The starting design is an 83-residue minibinder that lays two helices against thioredoxin domain-containing protein 17 from Calyptratae flies. All structures and binding effects here are computed, not measured, and may be mistaken.

Target sequence: MVRLEYTKGFDGFEKSISQLAQNNAKLFVYFTGEKDDKGVSWCPDCNVAGPKVEAAVKEFAGDDATFLTVDVGNRPFWKDMKNPFREDSRLKLMVIPTLIRWKTVIRLEGDQCEKPDLLEMFFNED

Starting design: QEEEKKMSSSERRRVIRRIRRLIALIRIIIKALLELAAIMSESDDLTFEEKKAIHKIMSKLQVILLKLMRQLRRALKKLKKAQ

Backbone model:
Amino acid sequence: MVRLEYTKGFDGFEKSISQLAQNNAKLFVYFTGEKDDKGVSWCPDCNVAGPKVEAAVKEFAGDDATFLTVDVGNRPFWKDMKNPFREDSRLKLMVIPTLIRWKTVIRLEGDQCEKPDLLEMFFNED
Amino acid sequence: QEEEKKMSSSERRRVIRRIRRLIALIRIIIKALLELAAIMSESDDLTFEEKKAIHKIMSKLQVILLKLMRQLRRALKKLKKAQ
């Protein structure tokens, strides 16, 4: 079963990456907007993509993979164009949701994250 | 049935040629993605519209890359079963 990890904020992201990116382990990173008490994100595209991403991870990601969910925070923080998720040279996020295969050029962005055929190709290496 | 169908010499050569073409194409796409990412990161002169256009191109290349990688994986699996 894929290892599921969660963190919030940029400091959490950096701590998680430093721990999880060791030993050439396969690491998928998913950037999404903060959810309220009812589990609803302020990010409409994230609400559409989330269930489909979760299903694809469980179906296609291998036992040797880790899936890290990164909550980027609330809408005012994300809309600040100088936030660290947008400025980090490894990330340069332009949109959420975003999926990244860590340490590769491979990513899915926005409405790509809700398309089942793209999600299968993104997670399934077999 | 336990035996896997053995591939003829001509089929094996065709699969190998396809693998080589897929690897070449994948390398081209990866290089393009890396170059476009560098342009996006290093250029202070790009307008918002230009950055948006480049990002759209990169998004399309991502889909193509994923499709080529799937084709390569399938071709490698076919060759491995034939050995």
């Amino acid at each position: 079963m894929v290892r599921l990890e969660y963190t919030k904020g940029f400091d959490g992201f950096e701590k998680s990456i430093s721990q999880l990116a060791q030993n050439n382990a396969k690491l998928f990173v998913y950037f999404t907007g903060e959810k309220d008490d009812k589990g609803v994100s302020w990010c409409p595209d994230c609400n559409v993509a989330g269930p489909k991403v979760e299903a694809a991870v469980k179906e296609f990601a291998g036992d040797d993979a880790t899936f890290l969910t990164v909550d980027v925070g609330n809408r005012p923080f994300w809309k600040d164009m100088k936030n660290p998720f947008r400025e980090d040279s490894r990330l340069k996020l332009m949109v959420i949701p975003t999926l990244i295969r860590w340490k590769t050029v491979i990513r899915l962005e926005g409405d790509q994250c809700e398309k089942p055929d793209l999600l299968e190709m993104f997670f399934n290496e077999d | 049935q336990e035996e896997e169908k053995k591939m003829s010499s001509s089929e094996r050569r065709r699969v190998i040629r396809r693998i080589r073409r897929l690897i070449a194409l994948i390398r081209i796409i990866i290089k393009a993605l890396l170059e476009l990412a560098a342009i996006m990161s290093e250029s202070d002169d790009l307008t918002f519209e230009e950055k948006k256009a480049i990002h759209k191109i990169m998004s399309k290349l991502q889909v193509i890359l994923l499709k080529l990688m799937r084709q390569l994986r399938r071709a490698l699996k076919k060759l491995k079963k034939a050995q």

From the binder's first helix, Ile30 and Leu34 rest on the target's Val105, and Met40 on its Met94. Along the second, His55 meets Met94 and hydrogen-bonds to Glu109, Ser59 makes a backbone hydrogen bond with Gln112, and Gln62 bonds to the backbone of Val105 and Arg107. Val63, Leu66, Lys67, Met69 and Arg70 cover a hydrophobic patch formed by the target's Ile106, Leu108, Leu118 and Met121, while Arg73 reaches Asn124 and Glu125.

Below, residues numbered under 80 are the binder's and the rest are the target's. Each variant is compared with the baseline, the best design so far.

How would you characterise the predicted outcome of Met40→Gln, Leu66→Ile and Arg73→Met? Binding is greatly impaired, and the variant finds no reliable placement. The substitutions alter contacts with the target's Met94, its Leu108 and Met121, and its tail, respectively. With the whole interface disturbed, no single cause stands out.

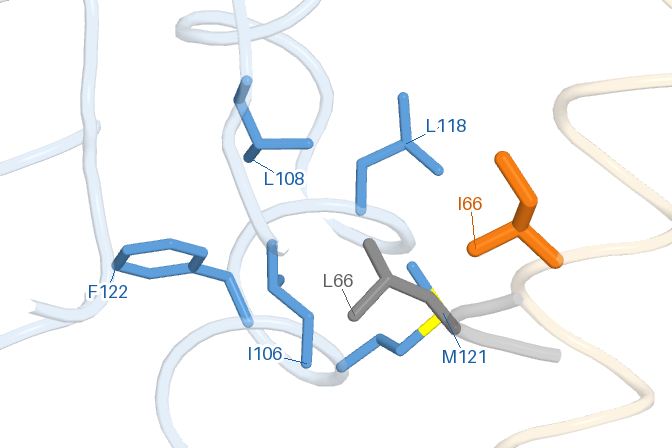
Leu66→Ile beside the target's Ile106, Leu108 and Met121, with the old side chain gray, the new one orange and target residues blue. In every panel, a dashed line is a polar contact in that particular model; a bond that most other predictions lack is treated as absent in the text.

What's the likely effect of Leu66→Met, Lys67→Glu and Arg70→Ala? A large predicted loss, with no dependable complex. All three original side chains lean on the target's Met121, so changing them together plausibly undoes the fit around it.

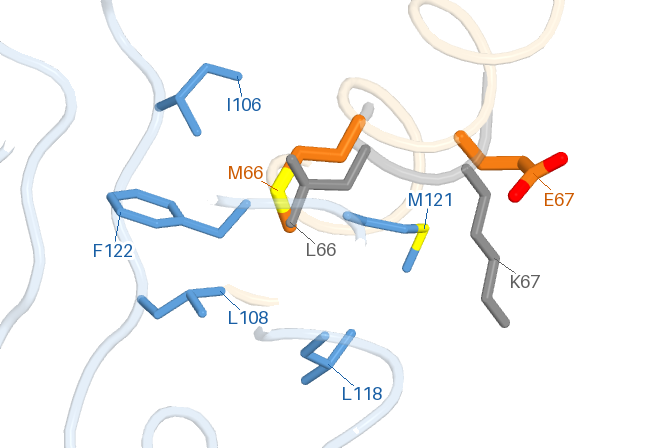
Leu66→Met and Lys67→Glu near the target's Leu108, Leu118 and Met121.

Does binding survive Leu66→Ser and Met69→Pro intact? No, it is predicted to weaken sharply, leaving the binder's position uncertain. Serine offers little to Leu108 and Met121, while proline replaces a contact with Ile106 and tends to break helices. Either could be enough.

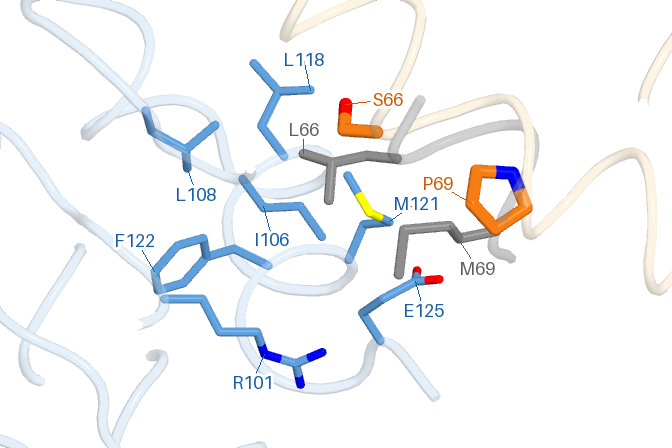
Leu66→Ser and Met69→Pro near the target's Ile106, Leu108 and Met121.

Are Arg17→Ala, Ala37→Leu and Ser59→Arg likely to hurt the interaction? No, they are predicted to help, and this variant becomes the baseline. Arg59 keeps the backbone hydrogen bond to Gln112, lies along Glu109 and Gln112, and forms a salt bridge with Asp111, a good match for this acidic stretch. Leu37 reaches Lys92, where alanine had no steady contact. Position 17 stays off the interface, so the other two are the likelier contributors.

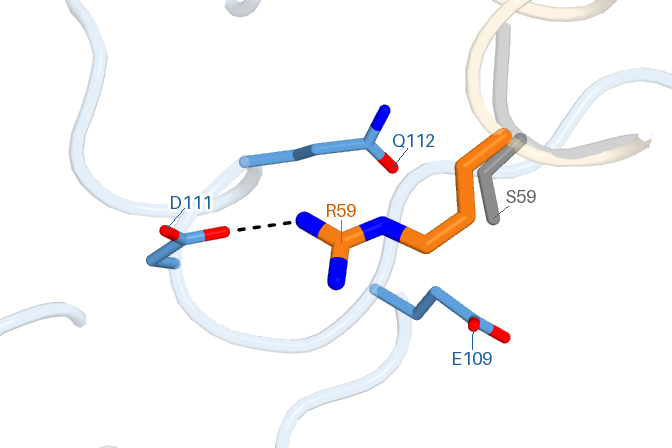
Ser59→Arg with the target's Glu109, Asp111 and Gln112.

True or false: Leu34→Glu, Met58→Ile and Met69→Gln make a weaker binder? False; predicted binding hardly shifts, and the baseline stays. Glu34 still touches Val105, position 58 remains out of steady contact, and Gln69 trades contact with Ile106 for a hydrogen bond to Arg101. The binder's Leu33 and Leu65 settle against Val105 and Ile106, perhaps compensating.

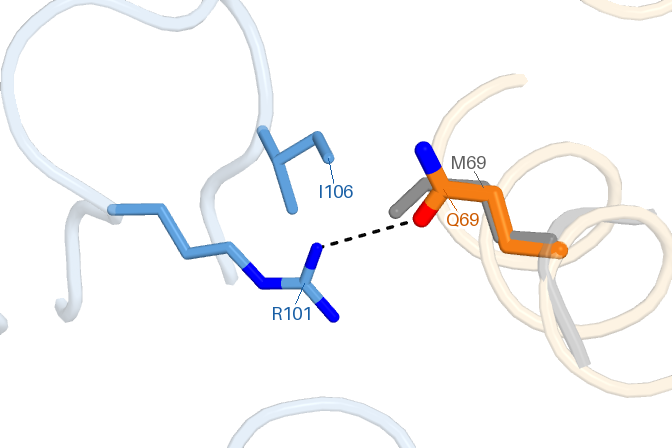
Met69→Gln with the target's Arg101 and Ile106.

How would Gln62→Phe, Val63→Ala and Arg70→Gly change the interaction? They are predicted to weaken it greatly. Phe62 lies against Arg107 and Glu109, giving up glutamine's backbone bonds and its contact with Ile106. Ala63 only grazes Leu118, and Gly70 leaves Met121. Arg59 gains a salt bridge with Glu109, apparently too little to offset the thinner cover of the hydrophobic patch.

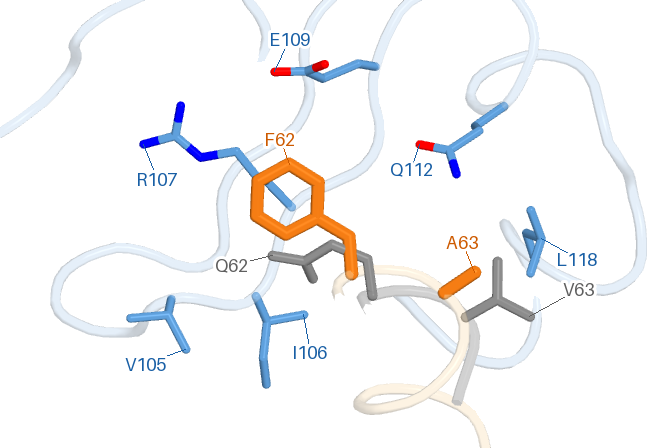
Gln62→Phe and Val63→Ala near the target's Ile106, Arg107, Glu109 and Leu118.

How would you describe the computed outcome of Met40→Phe and Met58→Glu? Binding is severely impaired, with no trustworthy arrangement of the two proteins. In the baseline, Met40 only brushes Met94 and Met58 has no steady partner, so lost contacts do not explain this. The ring's bulk or the new charge may be at fault.

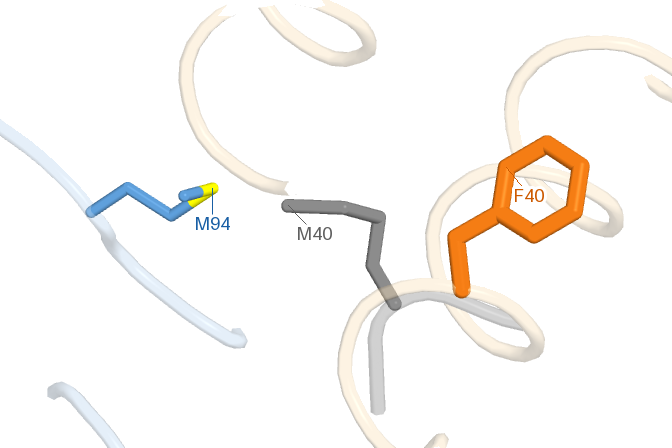
Met40→Phe beside the target's Met94.

What is the expected effect of Arg59→Phe, Leu66→Lys and Arg70→Leu? A large loss in predicted binding, and no settled placement. Phenylalanine cannot form the salt bridge with Asp111, lysine brings a charge to where Leu66 meets Ile106, Leu108 and Met121, and Arg70's contact with Met121 is altered too. The first two are chemically poor matches.

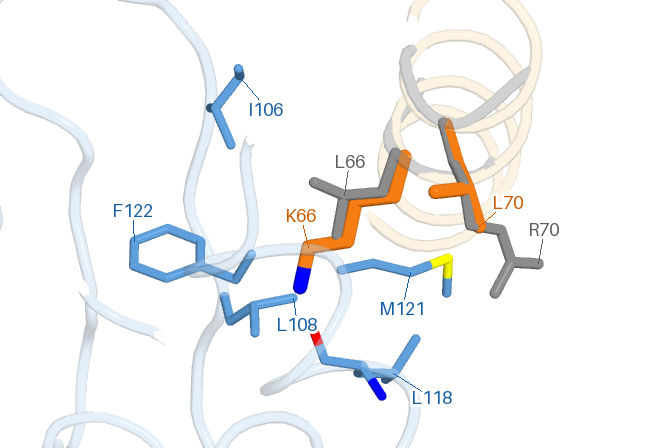
Leu66→Lys and Arg70→Leu, overlaid on the baseline's pose, near the target's Ile106, Leu108 and Met121.

Does binding come through Ile30→Phe, Leu33→Lys and Arg73→Lys intact? No, it is predicted to fall a long way, despite new polar contacts. Phe30 still meets Val105, and Lys33 bonds to that residue's backbone. Lys73 forms a salt bridge with Asp126 but lacks arginine's contacts with Asn124 and Glu125. Elsewhere, Gln62 loses its bond to Val105 and Leu66 leaves Leu108, hinting that the binder sits differently.

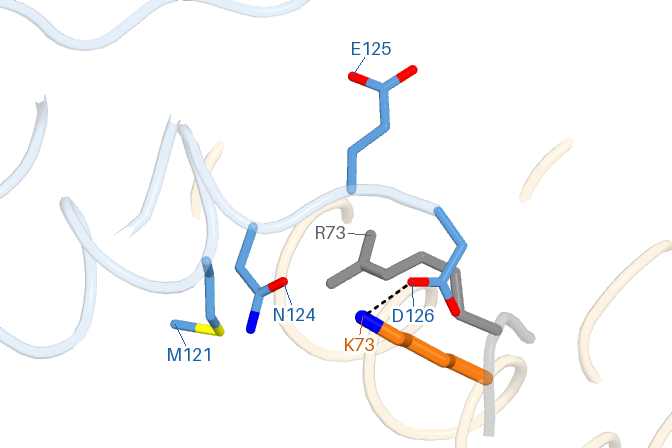
Arg73→Lys with the target's Asn124, Glu125 and Asp126.

Could you say whether Ile30→Arg, Leu37→Tyr and Leu66→Arg are likely to hurt the interaction? Yes, they are predicted to hurt it badly, and no convincing complex forms. Charged side chains replace hydrophobic ones at both Val105 and the Ile106, Leu108 and Met121 patch, which is probably costly. Tyrosine also adds bulk beside Lys92.

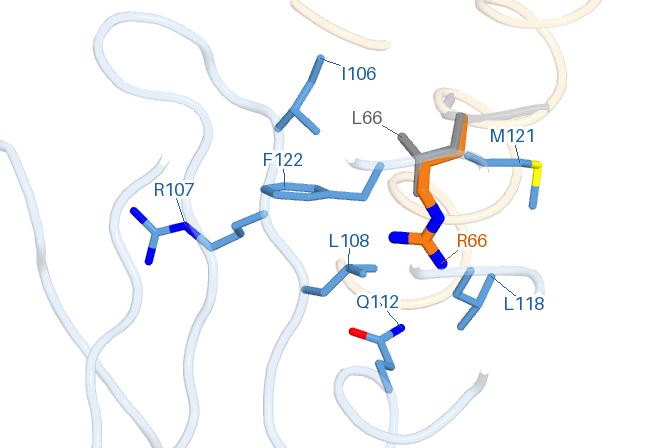
Leu66→Arg, overlaid on the baseline's pose, near the target's Ile106, Leu108, Leu118 and Met121.

True or false: Met40→Leu and Lys51→Glu weaken the binder? False, predicted binding strengthens, and the variant is the new baseline. Where methionine skimmed Met94, Leu40 rests against Lys92 and makes a backbone hydrogen bond with it. Glu51 lightly touches Met94, whereas lysine had no steady contact. The binder's Leu33, Ser41 and Phe48 gain Val105, Ser89 and Met94, respectively, although Leu66 loses Leu108. A closer fit to the Ser89 to Met94 loop probably explains the gain.

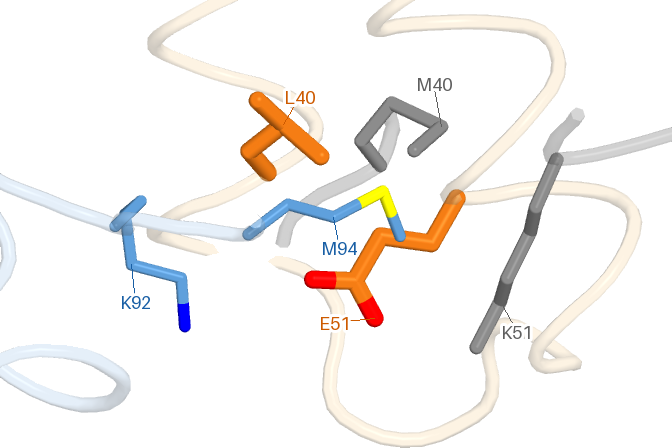
Met40→Leu and Lys51→Glu with the target's Lys92 and Met94.

How would Lys52→Ser and His55→Tyr alter the interaction? They would weaken it, by prediction. Tyr55 keeps histidine's bond to the Lys92 backbone and its contact with Met94, but not the hydrogen bond to Glu109. Ser52 scarcely reaches Met94, which lysine lay against, and Phe48 also leaves it. Leu37 regains Lys92, but the losses seem to count for more.

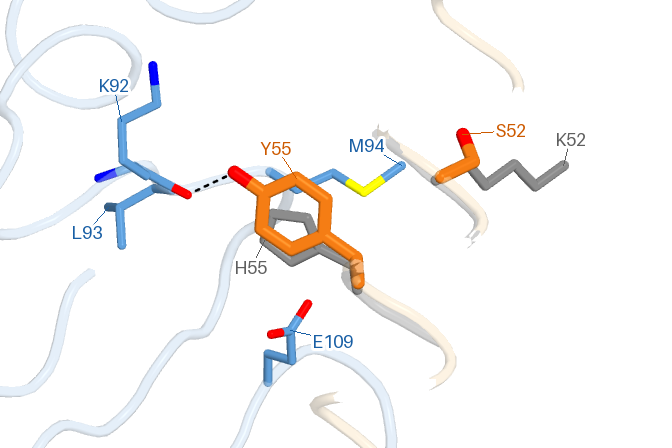
His55→Tyr and Lys52→Ser near the target's Lys92, Met94 and Glu109.

How would you characterise the modelled outcome of Leu40→Glu, His55→Tyr and Gln62→Met? Binding is heavily impaired. Glu40 lets go of Lys92, Tyr55 bonds to neither Lys92 nor Glu109, and Met62 touches Ile106 without glutamine's backbone bonds. The binder's Ile30, Ser41 and Phe48 also lose their partners, suggesting a general loosening.

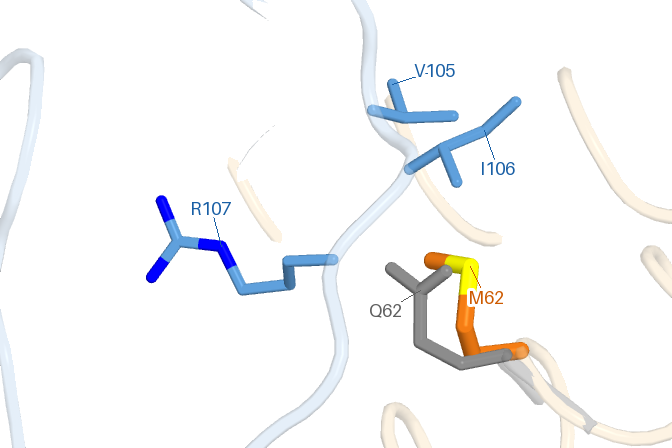
Gln62→Met with the target's Val105, Ile106 and Arg107.

What's the likely effect of Gln62→Glu, Val63→Met and Leu66→Ala? A steep predicted loss, with the binder's placement unresolved. Glutamate cannot donate hydrogen bonds to backbone carbonyls as glutamine can, methionine lengthens the side chain facing Leu118, and alanine offers Met121 much less surface. Their separate shares are unknown.

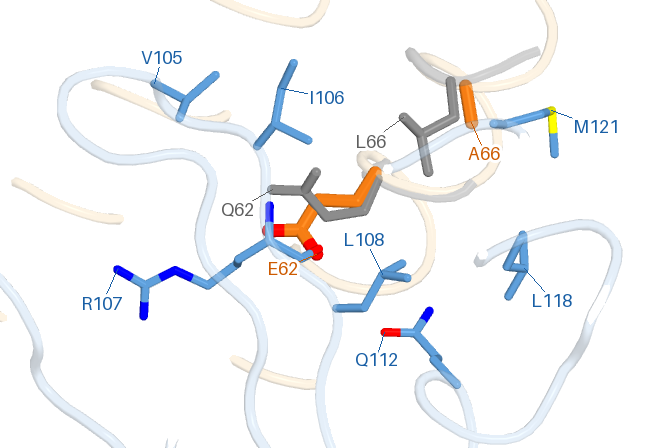
Gln62→Glu and Leu66→Ala, overlaid on the baseline's pose, near the target's Val105, Arg107 and Met121.

Does binding survive Ser41→Ala and Leu66→Arg? No, it is predicted to weaken drastically, again without a reliable complex. Position 41 loses only a hydroxyl beside Ser89, whereas position 66 brings a long, charged side chain to Met121 and its hydrophobic neighbours. Arginine is the stronger suspect.

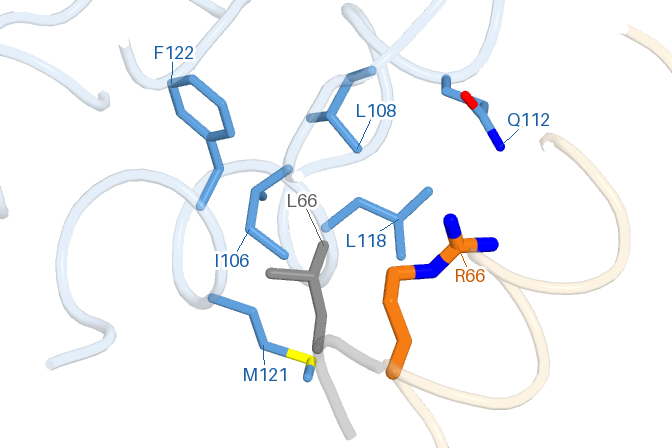
Leu66→Arg near the target's Ile106, Leu108, Leu118 and Met121.

Would you expect Ile30→Leu, Leu34→Val and His55→Phe to hurt the interaction? Yes, predicted binding weakens. Phe55 touches Lys92 and Met94, but its ring can make neither of histidine's hydrogen bonds. Val34 keeps hold of Val105, while Leu30 only skims it. Leu40 and Lys52 lose their close contacts with Lys92 and Met94, and gains by Ser41 at Ser89 and Leu65 at Ile106 apparently fall short.

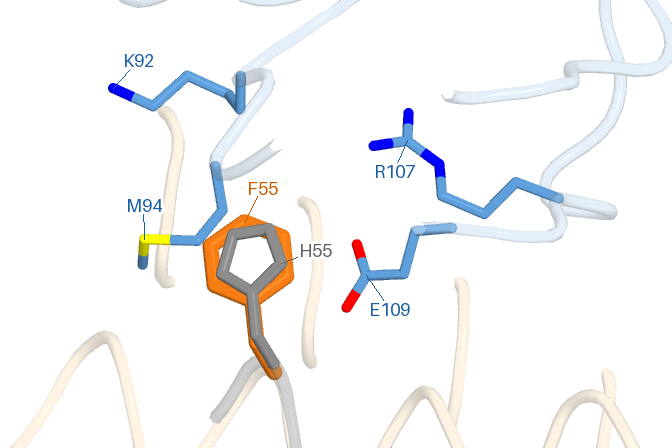
His55→Phe with the target's Lys92, Met94 and Glu109.

True or false: Ser41→Ala, Gln62→Thr and Met69→Gln make a weaker binder? False, it is predicted to be stronger, and becomes the baseline. Ala41 still meets Ser89. Thr62 gives up glutamine's backbone bonds and only brushes Val105 through Leu108, while Gln69 lightly touches Arg101 and Ile106, and Leu40 loses its bond to Lys92. In exchange, Met58 gains Arg107, and Leu65 and Leu66 close on Ile106. The smaller threonine may let the helix settle against this strand, though no variant isolates it. That alanine is tolerated at 41 also points to Leu66→Arg as the cause of their earlier joint loss.

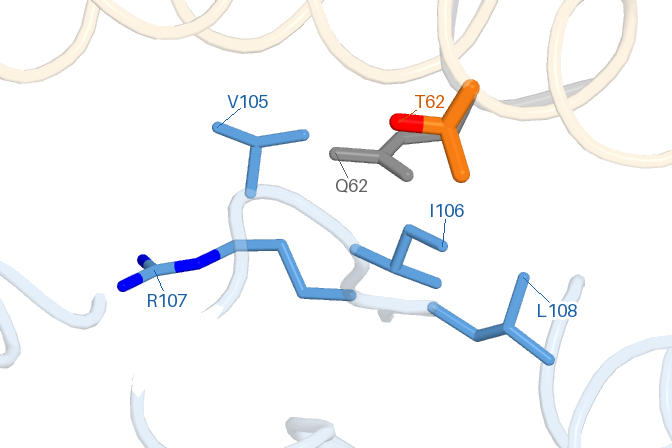
Gln62→Thr with the target's Val105, Ile106, Arg107 and Leu108.

This variant is the best overall, predicted to bind far better than the start and with a confidently modelled interface. It carries Arg17→Ala, Ala37→Leu, Met40→Leu, Ser41→Ala, Lys51→Glu, Ser59→Arg, Gln62→Thr and Met69→Gln.

Final design: QEEEKKMSSSERRRVIARIRRLIALIRIIIKALLELLAILAESDDLTFEEEKAIHKIMRKLTVILLKLQRQLRRALKKLKKAQ

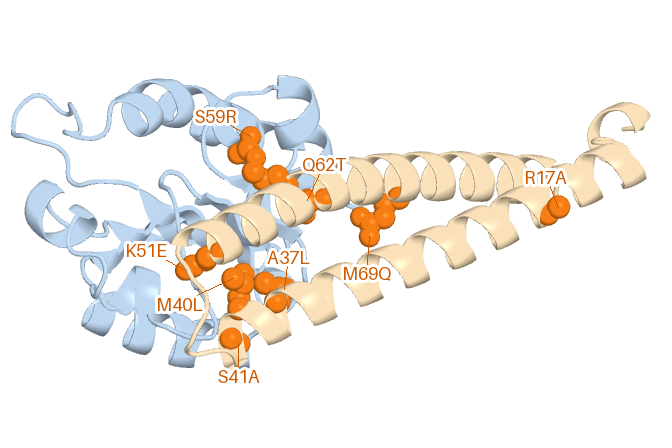
The final complex, with the target pale blue, the binder pale orange and side chains that differ from the start shown as orange spheres.

For this target, the predictions favor hydrophobic cover with a few well-placed polar groups. On the first helix, aliphatic side chains at 30, 33, 34 and 37 surround the target's Val105, while Leu40 and a small residue at 41 fit Lys92 and Ser89. On the second, Phe48, Glu51, Lys52 and His55 gather around Met94. Val63, Leu65, Leu66 and the long stems of Lys67 and Arg70 cover Ile106, Leu118 and Met121. Histidine at 55 bridges the Lys92 backbone and Glu109, and arginines at 59, 70 and 73 meet the target's Asp111, Asp117 and acidic tail. Position 62 accommodates glutamine or the smaller threonine.

Since substitutions always came in groups, the cautions rest on patterns. Above all, the predictions favor keeping Leu66: every variant that replaces it fares far worse, even with isoleucine or methionine. They also argue against tyrosine or phenylalanine at 55, phenylalanine, methionine or glutamate at 62, glutamine, glutamate or phenylalanine at 40, and stripping away the side chains that cover Leu118 and Met121.